# Reading a nanobody–CheY interface, swap by swap

The target was CheY from Propionispora, a response regulator of the family that relays signals in bacterial chemotaxis. The site lay toward its C-terminal end, where helices flank a short strand and its neighboring loops.

Target sequence: MPRILIVDDSRLFRDSLKKMIEPRLSSEYAEAANGIEALEKHRSFQPDIIFTGIVMPPPDGIALLKIISEIDNKAVLVIISALGSQPAVYKECMTAGAFAVLTKPLKHEMILSVINSIQSELKIGV

Starting nanobody: QVQLQESGGGLVQAGGSLRLSCAASGSIDFIEGMGWYRQAPGKQREFVAISLFRAKDYAGSVKGRFTISRDNAKNTVYLQMNSLEPEDTAVYYCNVEVYDGSYWGQGTQVTVSA

Predicted starting complex, target first:
């Protein structure tokens, strides 16, 4: 079973995202409300897939992406951007190795397409 | 705000190949997704493929035969269509998803003869 870490300060958002994923991919979940918790959970939970927002107290989602990408070459990182983020933010996510960058509010079909891609191309959760 | 230029359609025999392309231009902050839909005569428009940067997804009917790819420097998405069947005959539409909307091309005809 793949291990999924969801990083966002909103419990309602984390629960909503789980509900979008659960029908397509049977998984174990861990949650973090900020970047410090996310780094602890990365060590303790060893996630296969990480969904993270950007805007949070340091380390923010961009810093988190860079830190984890340097120490973990297996985890799939999906960035969830706030509406109206500046173009430089998107470019930085793509350069740092994000698997996908999605925009809030999340479109159900976009999450499903990311999950389908992870399953078929990366053989996670097959 | 986003303009789409499609190309690459045409007539091909069954078993043949075509490559569609779609270039996006205009006031573009970030393209969340670029993809393809198709509509055969008398049918509803259906999903074919999408690229969400590195993530790619396909309709079951085209998986293994079609490959989507993206040139981020040119904001261009491609659909390589191999092993074409008469059932692939349709108008193919480029779709671009940005945070403030969904944009569609004018469509390009693909006709696969037996």
């Amino acid at each position: 079973m793949p291990r999924i870490l969801i990083v966002d300060d909103s419990r309602l958002f984390r629960d909503s995202l789980k509900k979008m994923i659960e029908p397509r991919l049977s998984s174990e979940y861990a949650e973090a409300a900020n970047g410090i918790e996310a780094l602890e959970k990365h060590r303790s939970f060893q996630p296969d897939i990480i969904f993270t927002g950007i805007v949070m107290p340091p380390p923010d989602g961009i810093a988190l992406l860079k830190i984890i990408s340097e120490i973990d070459n297996k985890a799939v990182l999906v960035i969830i951007s706030a509406l109206g983020s500046q173009p430089a933010v998107y470019k930085e996510c793509m350069t740092a190795g994000a698997f996908a960058v999605l925009t809030k509010p999340l479109k159900h079909e976009m999450i499903l397409s990311v999950i389908n891609s992870i399953q078929s191309e990366l053989k996670i959760g097959v | 705000q986003v303009q789409l230029q499609e190309s690459g359609g045409g007539l091909v025999q069954a078993g043949g190949s075509l490559r569609l392309s779609c270039a996006a231009s205009g006031s573009i902050d970030f393209i969340e997704g670029m993809g393809w839909y198709r509509q055969a005569p008398g049918k509803q428009r259906e999903f074919v493929a999408i690229s969400l940067f590195r993530a790619k997804d396909y309709a079951g009917s085209v998986k293994g035969r079609f490959t989507i790819s993206r040139d981020n420097a040119k904001n261009t998405v491609y659909l390589q269509m191999n092993s074409l069947e008469p059932e692939d005959t349709a108008v193919y539409y480029c779709n671009v998803e940005v945070y403030d909307g969904s944009y569609w091309g004018q469509g390009t005809q693909v006709t696969v003869s037996a």

Both chains are numbered sequentially, without an antibody numbering scheme. All structures here were modelled, and every effect on binding was calculated rather than measured.

In the starting model, the nanobody's CDR2 loop lay along target F99 and the helix bearing M110 and V114. CDR1 reached target Y90 and T103, and both CDR1 and CDR3 offered a glutamate to target K107. A script chose the swaps, all in the nanobody, and each trial was compared with the working design, the best one up to that point.

## Trial 1: F30→Y

F30→Y, in CDR1, was predicted to be harmful. The phenylalanine had rested against target Y90 and V101. Tyrosine kept Y90 but traded V101 for S85, and although binder E32 gained a hydrogen bond to target T103, the added hydroxyl may have been a poor fit for this largely nonpolar patch.

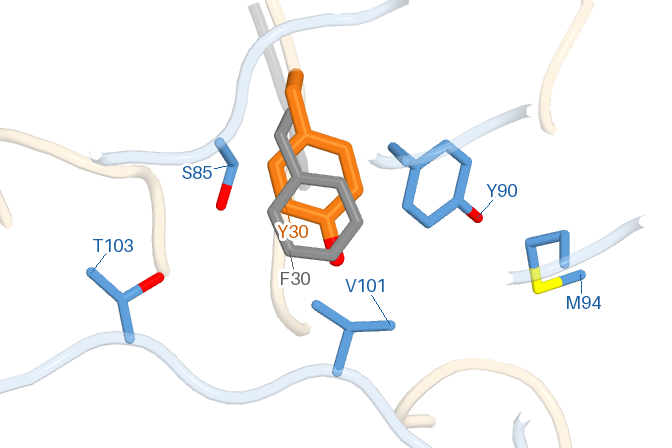
F30→Y near target S85, Y90 and V101, with the old side chain gray, the new one orange and target residues blue. Each close-up shows one of several predicted models, with close polar atoms joined by dashes; the description keeps to bonds found in a majority of the models.

## Trial 2: E32→L

With E32→L in CDR1, predicted affinity was far lower. Glutamate had touched target L102, hydrogen-bonded to the T103 backbone and formed a salt bridge with K107. Leucine can make neither polar interaction and settled against target Y90 instead. Binder F30 also shifted, leaving target V101 for K91 and M94.

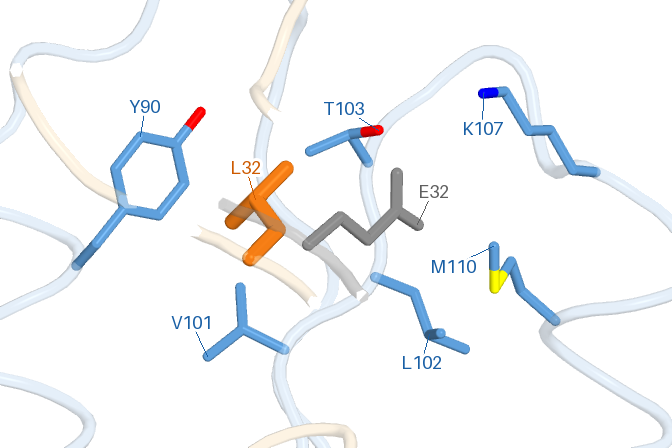
E32→L with target Y90, L102, T103 and K107.

## Trial 3: L52→I

L52→I, in CDR2, outperformed the starting design in silico. Leucine had contacted target M110, while isoleucine reached both M110 and V114, suggesting that its branching near the backbone suited this hydrophobic helix face.

Elsewhere, binder E32 gained a hydrogen bond to target T103 and contact with M110, and binder K63 bonded to target S120. Binder A55 lost its backbone hydrogen bond with target F99. I52 joined the working design.

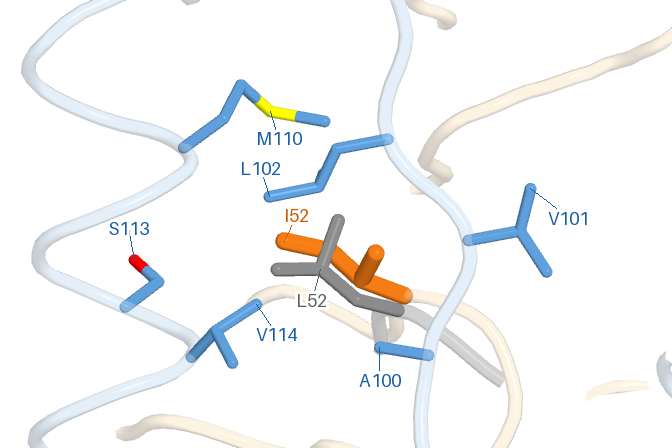
L52→I beside target M110, S113 and V114.

## Trial 4: F30→I and E97→N

Pairing F30→I in CDR1 with E97→N in CDR3 brought a large predicted loss. Isoleucine kept target Y90 and added P87. Asparagine stayed against target M110 but, being neutral, gave up the salt bridge to K107. The missing charge is a plausible cause, though neither swap was tested alone.

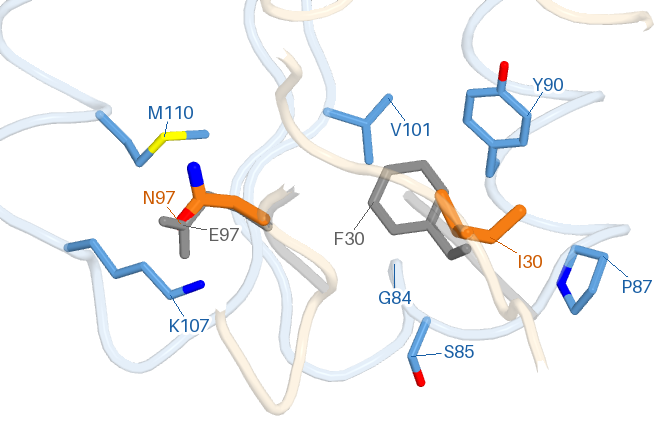
F30→I and E97→N with target P87, Y90, K107 and M110.

## Trial 5: R54→K

The CDR2 swap R54→K was predicted to be harmless, with no clear gain. Arginine's hydrogen bonds to the backbone of target M94 and A98 disappeared, so they seem to have been dispensable. Lysine preserved both the side-chain contact and the backbone-to-backbone hydrogen bond with target F99. The working design retained arginine.

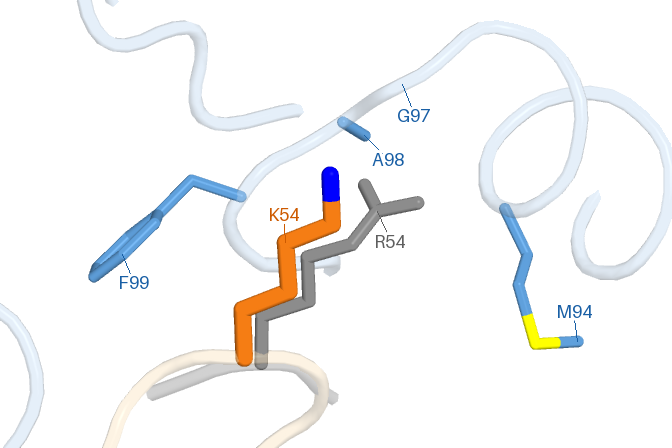
R54→K next to target M94, A98 and F99.

## Trial 6: R54→A

R54→A was strongly disfavored by the calculation. The nanobody could no longer be placed reliably on the target, leaving no new contacts to interpret. Since lysine had been tolerated, alanine probably lacked the length to lie along target F99, the positive charge, or both.

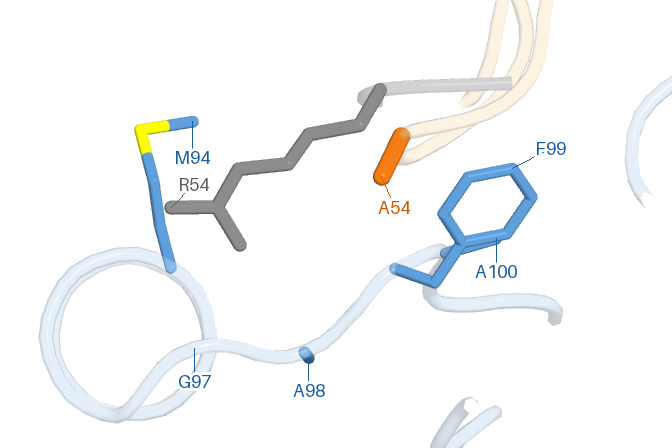
R54→A laid onto the earlier design's pose, near target M94, A98 and F99.

## Trial 7: Y99→A

Y99→A, in CDR3, left predicted affinity about level. Tyrosine had leaned on target T103, which alanine only grazed. Removing a whole aromatic ring at so little cost suggests that it had contributed little. The swap was not carried forward.

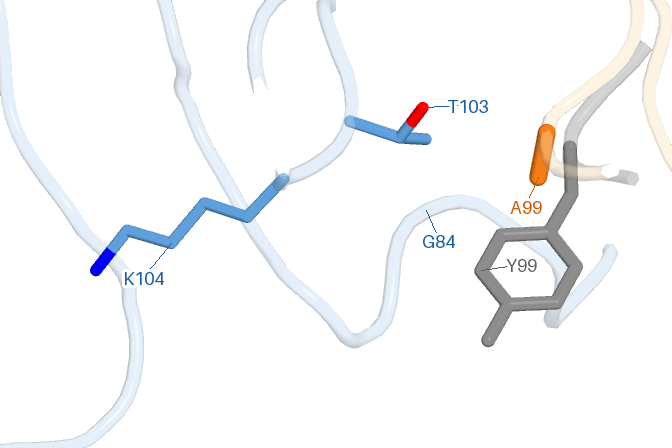
Y99→A near target G84, T103 and K104.

## Trial 8: A55→T

The calculation went heavily against A55→T in CDR2. Alanine's methyl group had nestled against target F99 and V114, and the threonine variant yielded no trustworthy binding arrangement. A larger, branched side chain may simply not fit there.

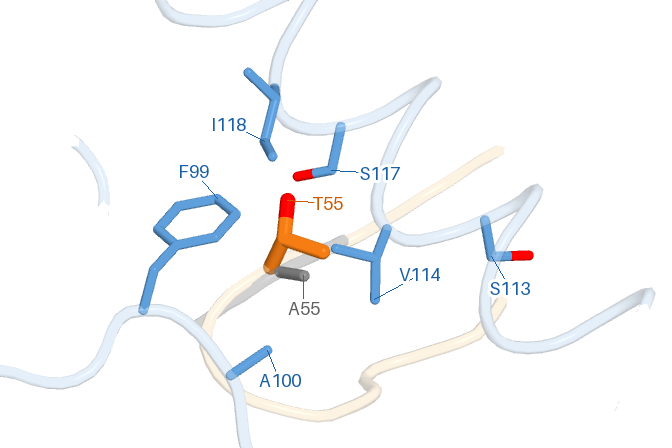
A55→T superimposed on the earlier design's pose, by target F99 and V114.

## Trial 9: Y99→P

Y99→P produced a predicted gain and entered the working design. Proline touched target T103 as tyrosine had, while binder E32 lost contact with target L102, so the contacts do not explain the improvement. Proline restricts the backbone and may have steadied CDR3, a benefit alanine would not have offered.

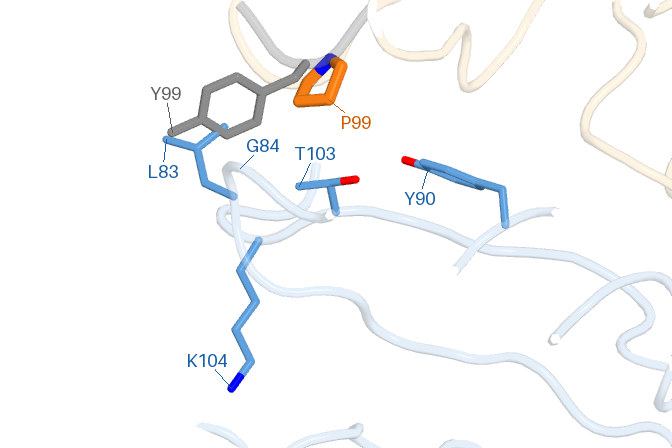
Y99→P with target L83, T103 and K104.

## Trial 10: F30→H

F30→H underperformed badly in silico. Histidine left target Y90 for S85, hydrogen-bonding to its backbone, and binder E32 lost its salt bridge with target K107. As with tyrosine, a more polar ring appeared to be a poor substitute at this position, even when it found a hydrogen bond.

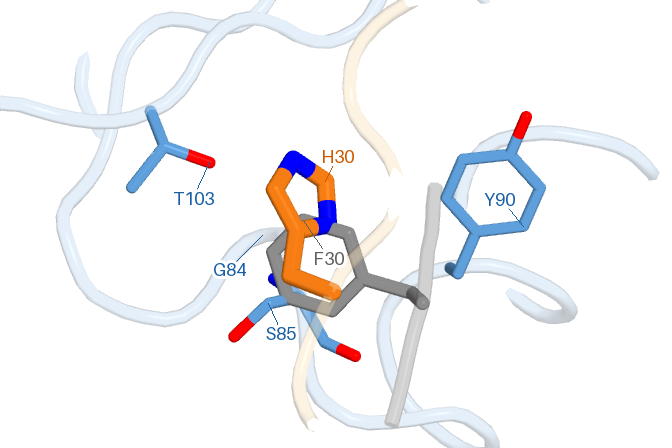
F30→H near target S85 and Y90.

## Trial 11: A55→T

A55→T, now on the design carrying P99, again gave a large predicted loss. Alanine had still been tucked against target F99 and V114, and with threonine the complex was again too uncertain to read. The change in CDR3 had apparently done nothing to ease this spot.

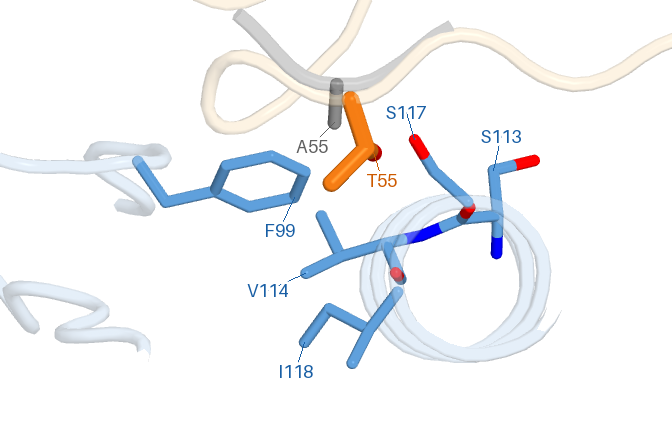
A55→T overlaid on the earlier design's pose, with target F99, V114 and S117.

## Trial 12: E32→S

E32→S was predicted to be very harmful. Glutamate had bonded to target T103, including its backbone, paired with K107 and touched M110. Serine merely brushed target V101, T103 and M110, and the backbones of binder V98 and G101 lost their hydrogen bonds to K107. Together with the leucine result, this suggests that the position needed glutamate's reach and charge, beyond bulk or polarity alone.

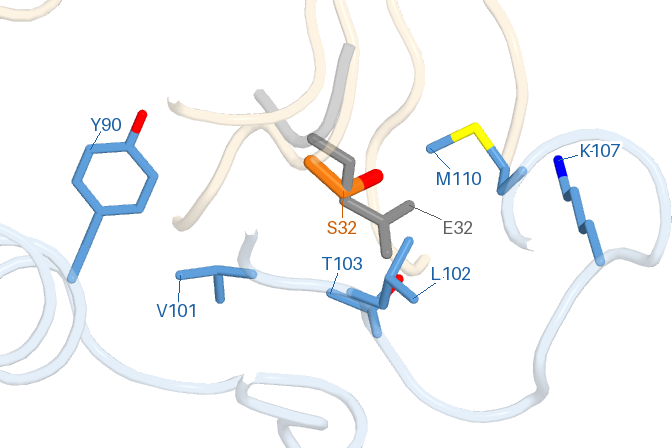
E32→S among target V101, T103, K107 and M110.

## Trial 13: I52→R

Predicted affinity fell steeply with I52→R. Isoleucine had covered target M110 and V114, whereas arginine made no consistent contact with the target, and the nanobody adopted a different pose. A long, charged side chain was probably hard to accommodate on that hydrophobic surface.

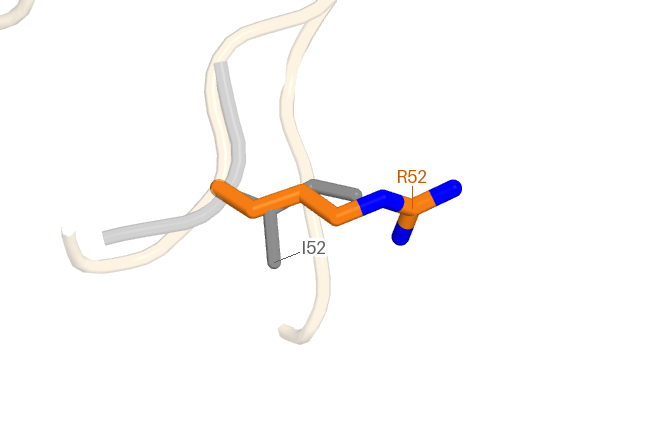
I52→R with the old binder laid onto the new pose, where no target residue is close enough to be drawn.

## Trial 14: F53→L and E97→P

F53→L in CDR2 and E97→P in CDR3 were together sharply disfavored by the calculation. The phenylalanine had touched target Y90, M94, A100 and V101, and the glutamate had engaged K107 and M110. No dependable model of the complex emerged. Proline removes the charge and constrains the backbone, but its effect cannot be separated from leucine's.

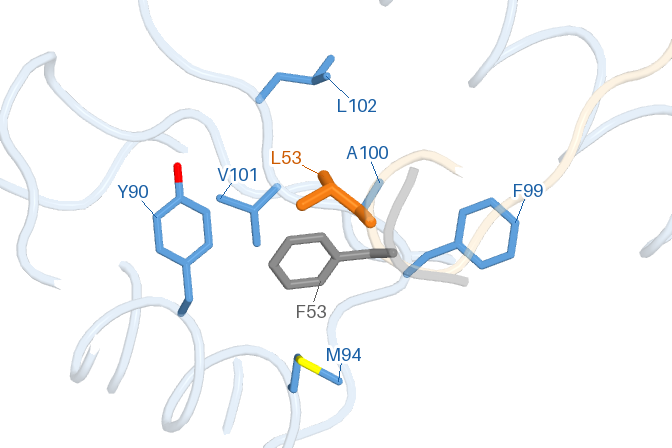
F53→L laid onto the earlier design's pose, near target Y90, M94, A100 and V101.

## Trial 15: R54→H

R54→H came out far behind the working design in silico. Arginine had lain against target G97 and F99 and bonded to the backbone of M94, G97 and A98. With histidine, the nanobody's placement was unresolved. Histidine is shorter and usually neutral, so the result fits a preference for the long, positive side chains of arginine and lysine.

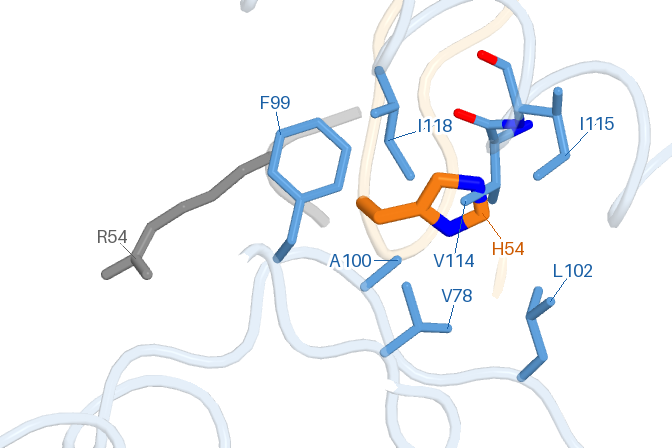
R54→H superimposed on the earlier design's pose, with target F99, A100 and V114.

## Trial 16: D29→F and E97→A

Combining D29→F in CDR1 with E97→A gave much lower predicted affinity. The aspartate had only skimmed target P87, while the glutamate had held its salt bridge to K107. The variant had no credible docked structure. Losing the charge at binder position 97 again coincided with a large drop, although the new phenylalanine could also have been responsible.

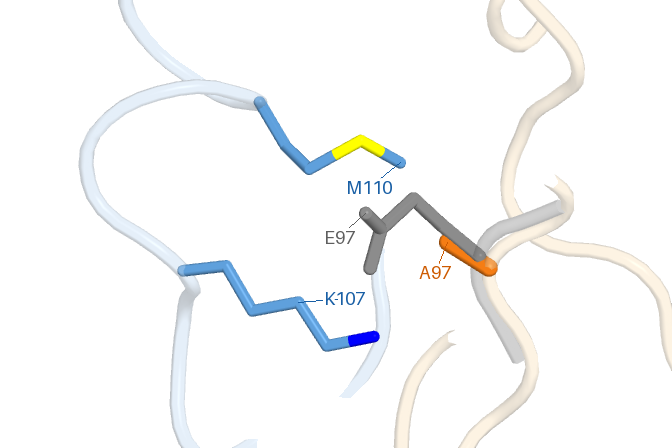
E97→A overlaid on the earlier design's pose, beside target K107 and M110.

## Trial 17: A55→L

A55→L was a major predicted loss. Like threonine, leucine left the binding arrangement uncertain where alanine had fitted against target F99 and V114. Because leucine is entirely nonpolar, size is a likelier shared problem than threonine's hydroxyl.

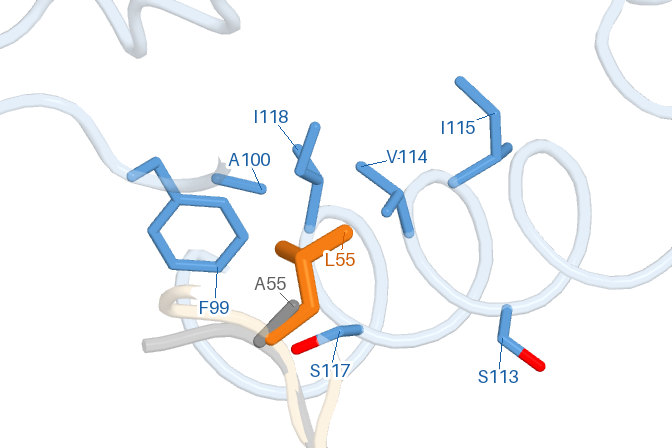
A55→L laid onto the earlier design's pose, among target F99, V114 and I118.

## Trial 18: F30→L and F53→G

F30→L and F53→G were jointly predicted to be helpful, and both passed into the working design. Leucine kept target Y90 and added S85. Glycine gave up the ring's broad contact with target Y90, M94, A100 and V101, retaining only a faint touch on Y90, M94 and F99. Binder P99 gained target S85, and binder R54 lost target G97.

These contacts do not readily explain the gain. Less bulk around target Y90, or glycine's backbone freedom, may have let the loops settle better, but neither swap can be credited alone.

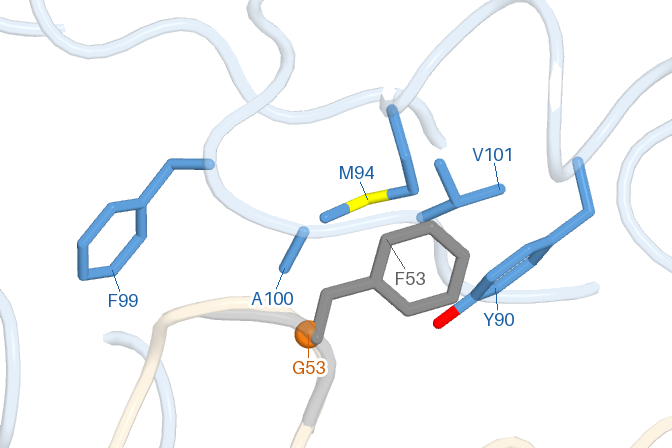
F53→G near target Y90, M94, F99 and V101.

## Trial 19: I52→R

On the updated working design, I52→R was again strongly disfavored by the calculation. This time arginine touched target M110 and hydrogen-bonded to S113, but lost V114. Binder D57 lost its own bond to S113, binder E32 its bond to the target T103 backbone, and binder E97 its salt bridge with target K107. The new hydrogen bond evidently could not offset that disruption.

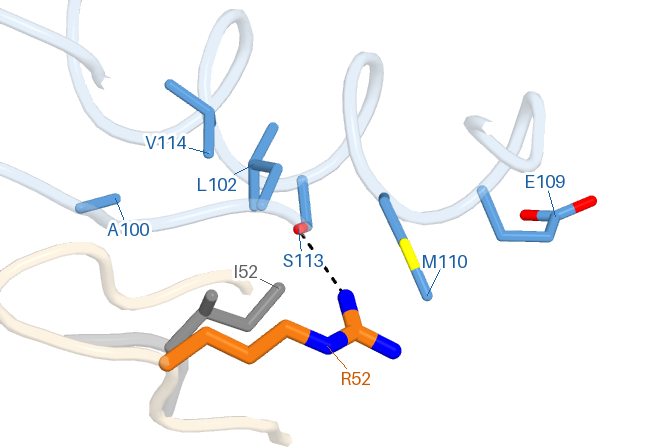
I52→R beside target M110, S113 and V114.

## The resulting design

The best design overall came from trial 18 and carried F30→L, L52→I, F53→G and Y99→P. Its modelled interface was confident, and it far outperformed the starting nanobody in silico.

Final nanobody: QVQLQESGGGLVQAGGSLRLSCAASGSIDLIEGMGWYRQAPGKQREFVAISIGRAKDYAGSVKGRFTISRDNAKNTVYLQMNSLEPEDTAVYYCNVEVPDGSYWGQGTQVTVSA

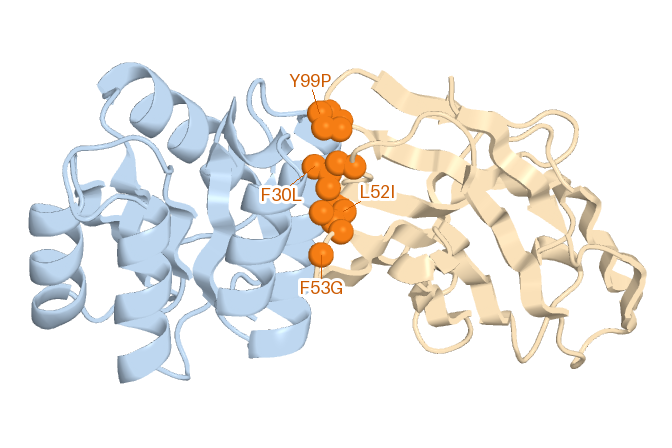
The whole final complex, with the target pale blue, the nanobody pale orange and side chains that differ from the start as orange spheres.

## What this target wants from a binder

Along target F99, M110 and V114, the predictions favor a close fit from CDR2: hydrophobic isoleucine at binder position 52, small alanine at 55, and long, positive arginine or lysine at 54, whose backbone pairs with F99. In the final model, binder D57 also hydrogen-bonded to target S113 and N116, and the K56 backbone to target S117, though neither position was varied.

Around target T103 and K107, they favor keeping both binder glutamates. E32 ended up hydrogen-bonded to T103, and E97 formed the salt bridge with K107, which the backbones of binder V98 and G101 also engaged. The case for E97 is less direct, since it was only ever changed alongside another residue.

Near target S85 and Y90, the calculations favor a nonpolar side chain at binder position 30 and proline at 99. Leucine at 30 and glycine at 53 are supported only as a pair.

The predictions argue against polar rings at binder position 30, arginine at 52, short side chains at 54, enlarging alanine 55, and removing the negative charge at 32 or, more tentatively, 97.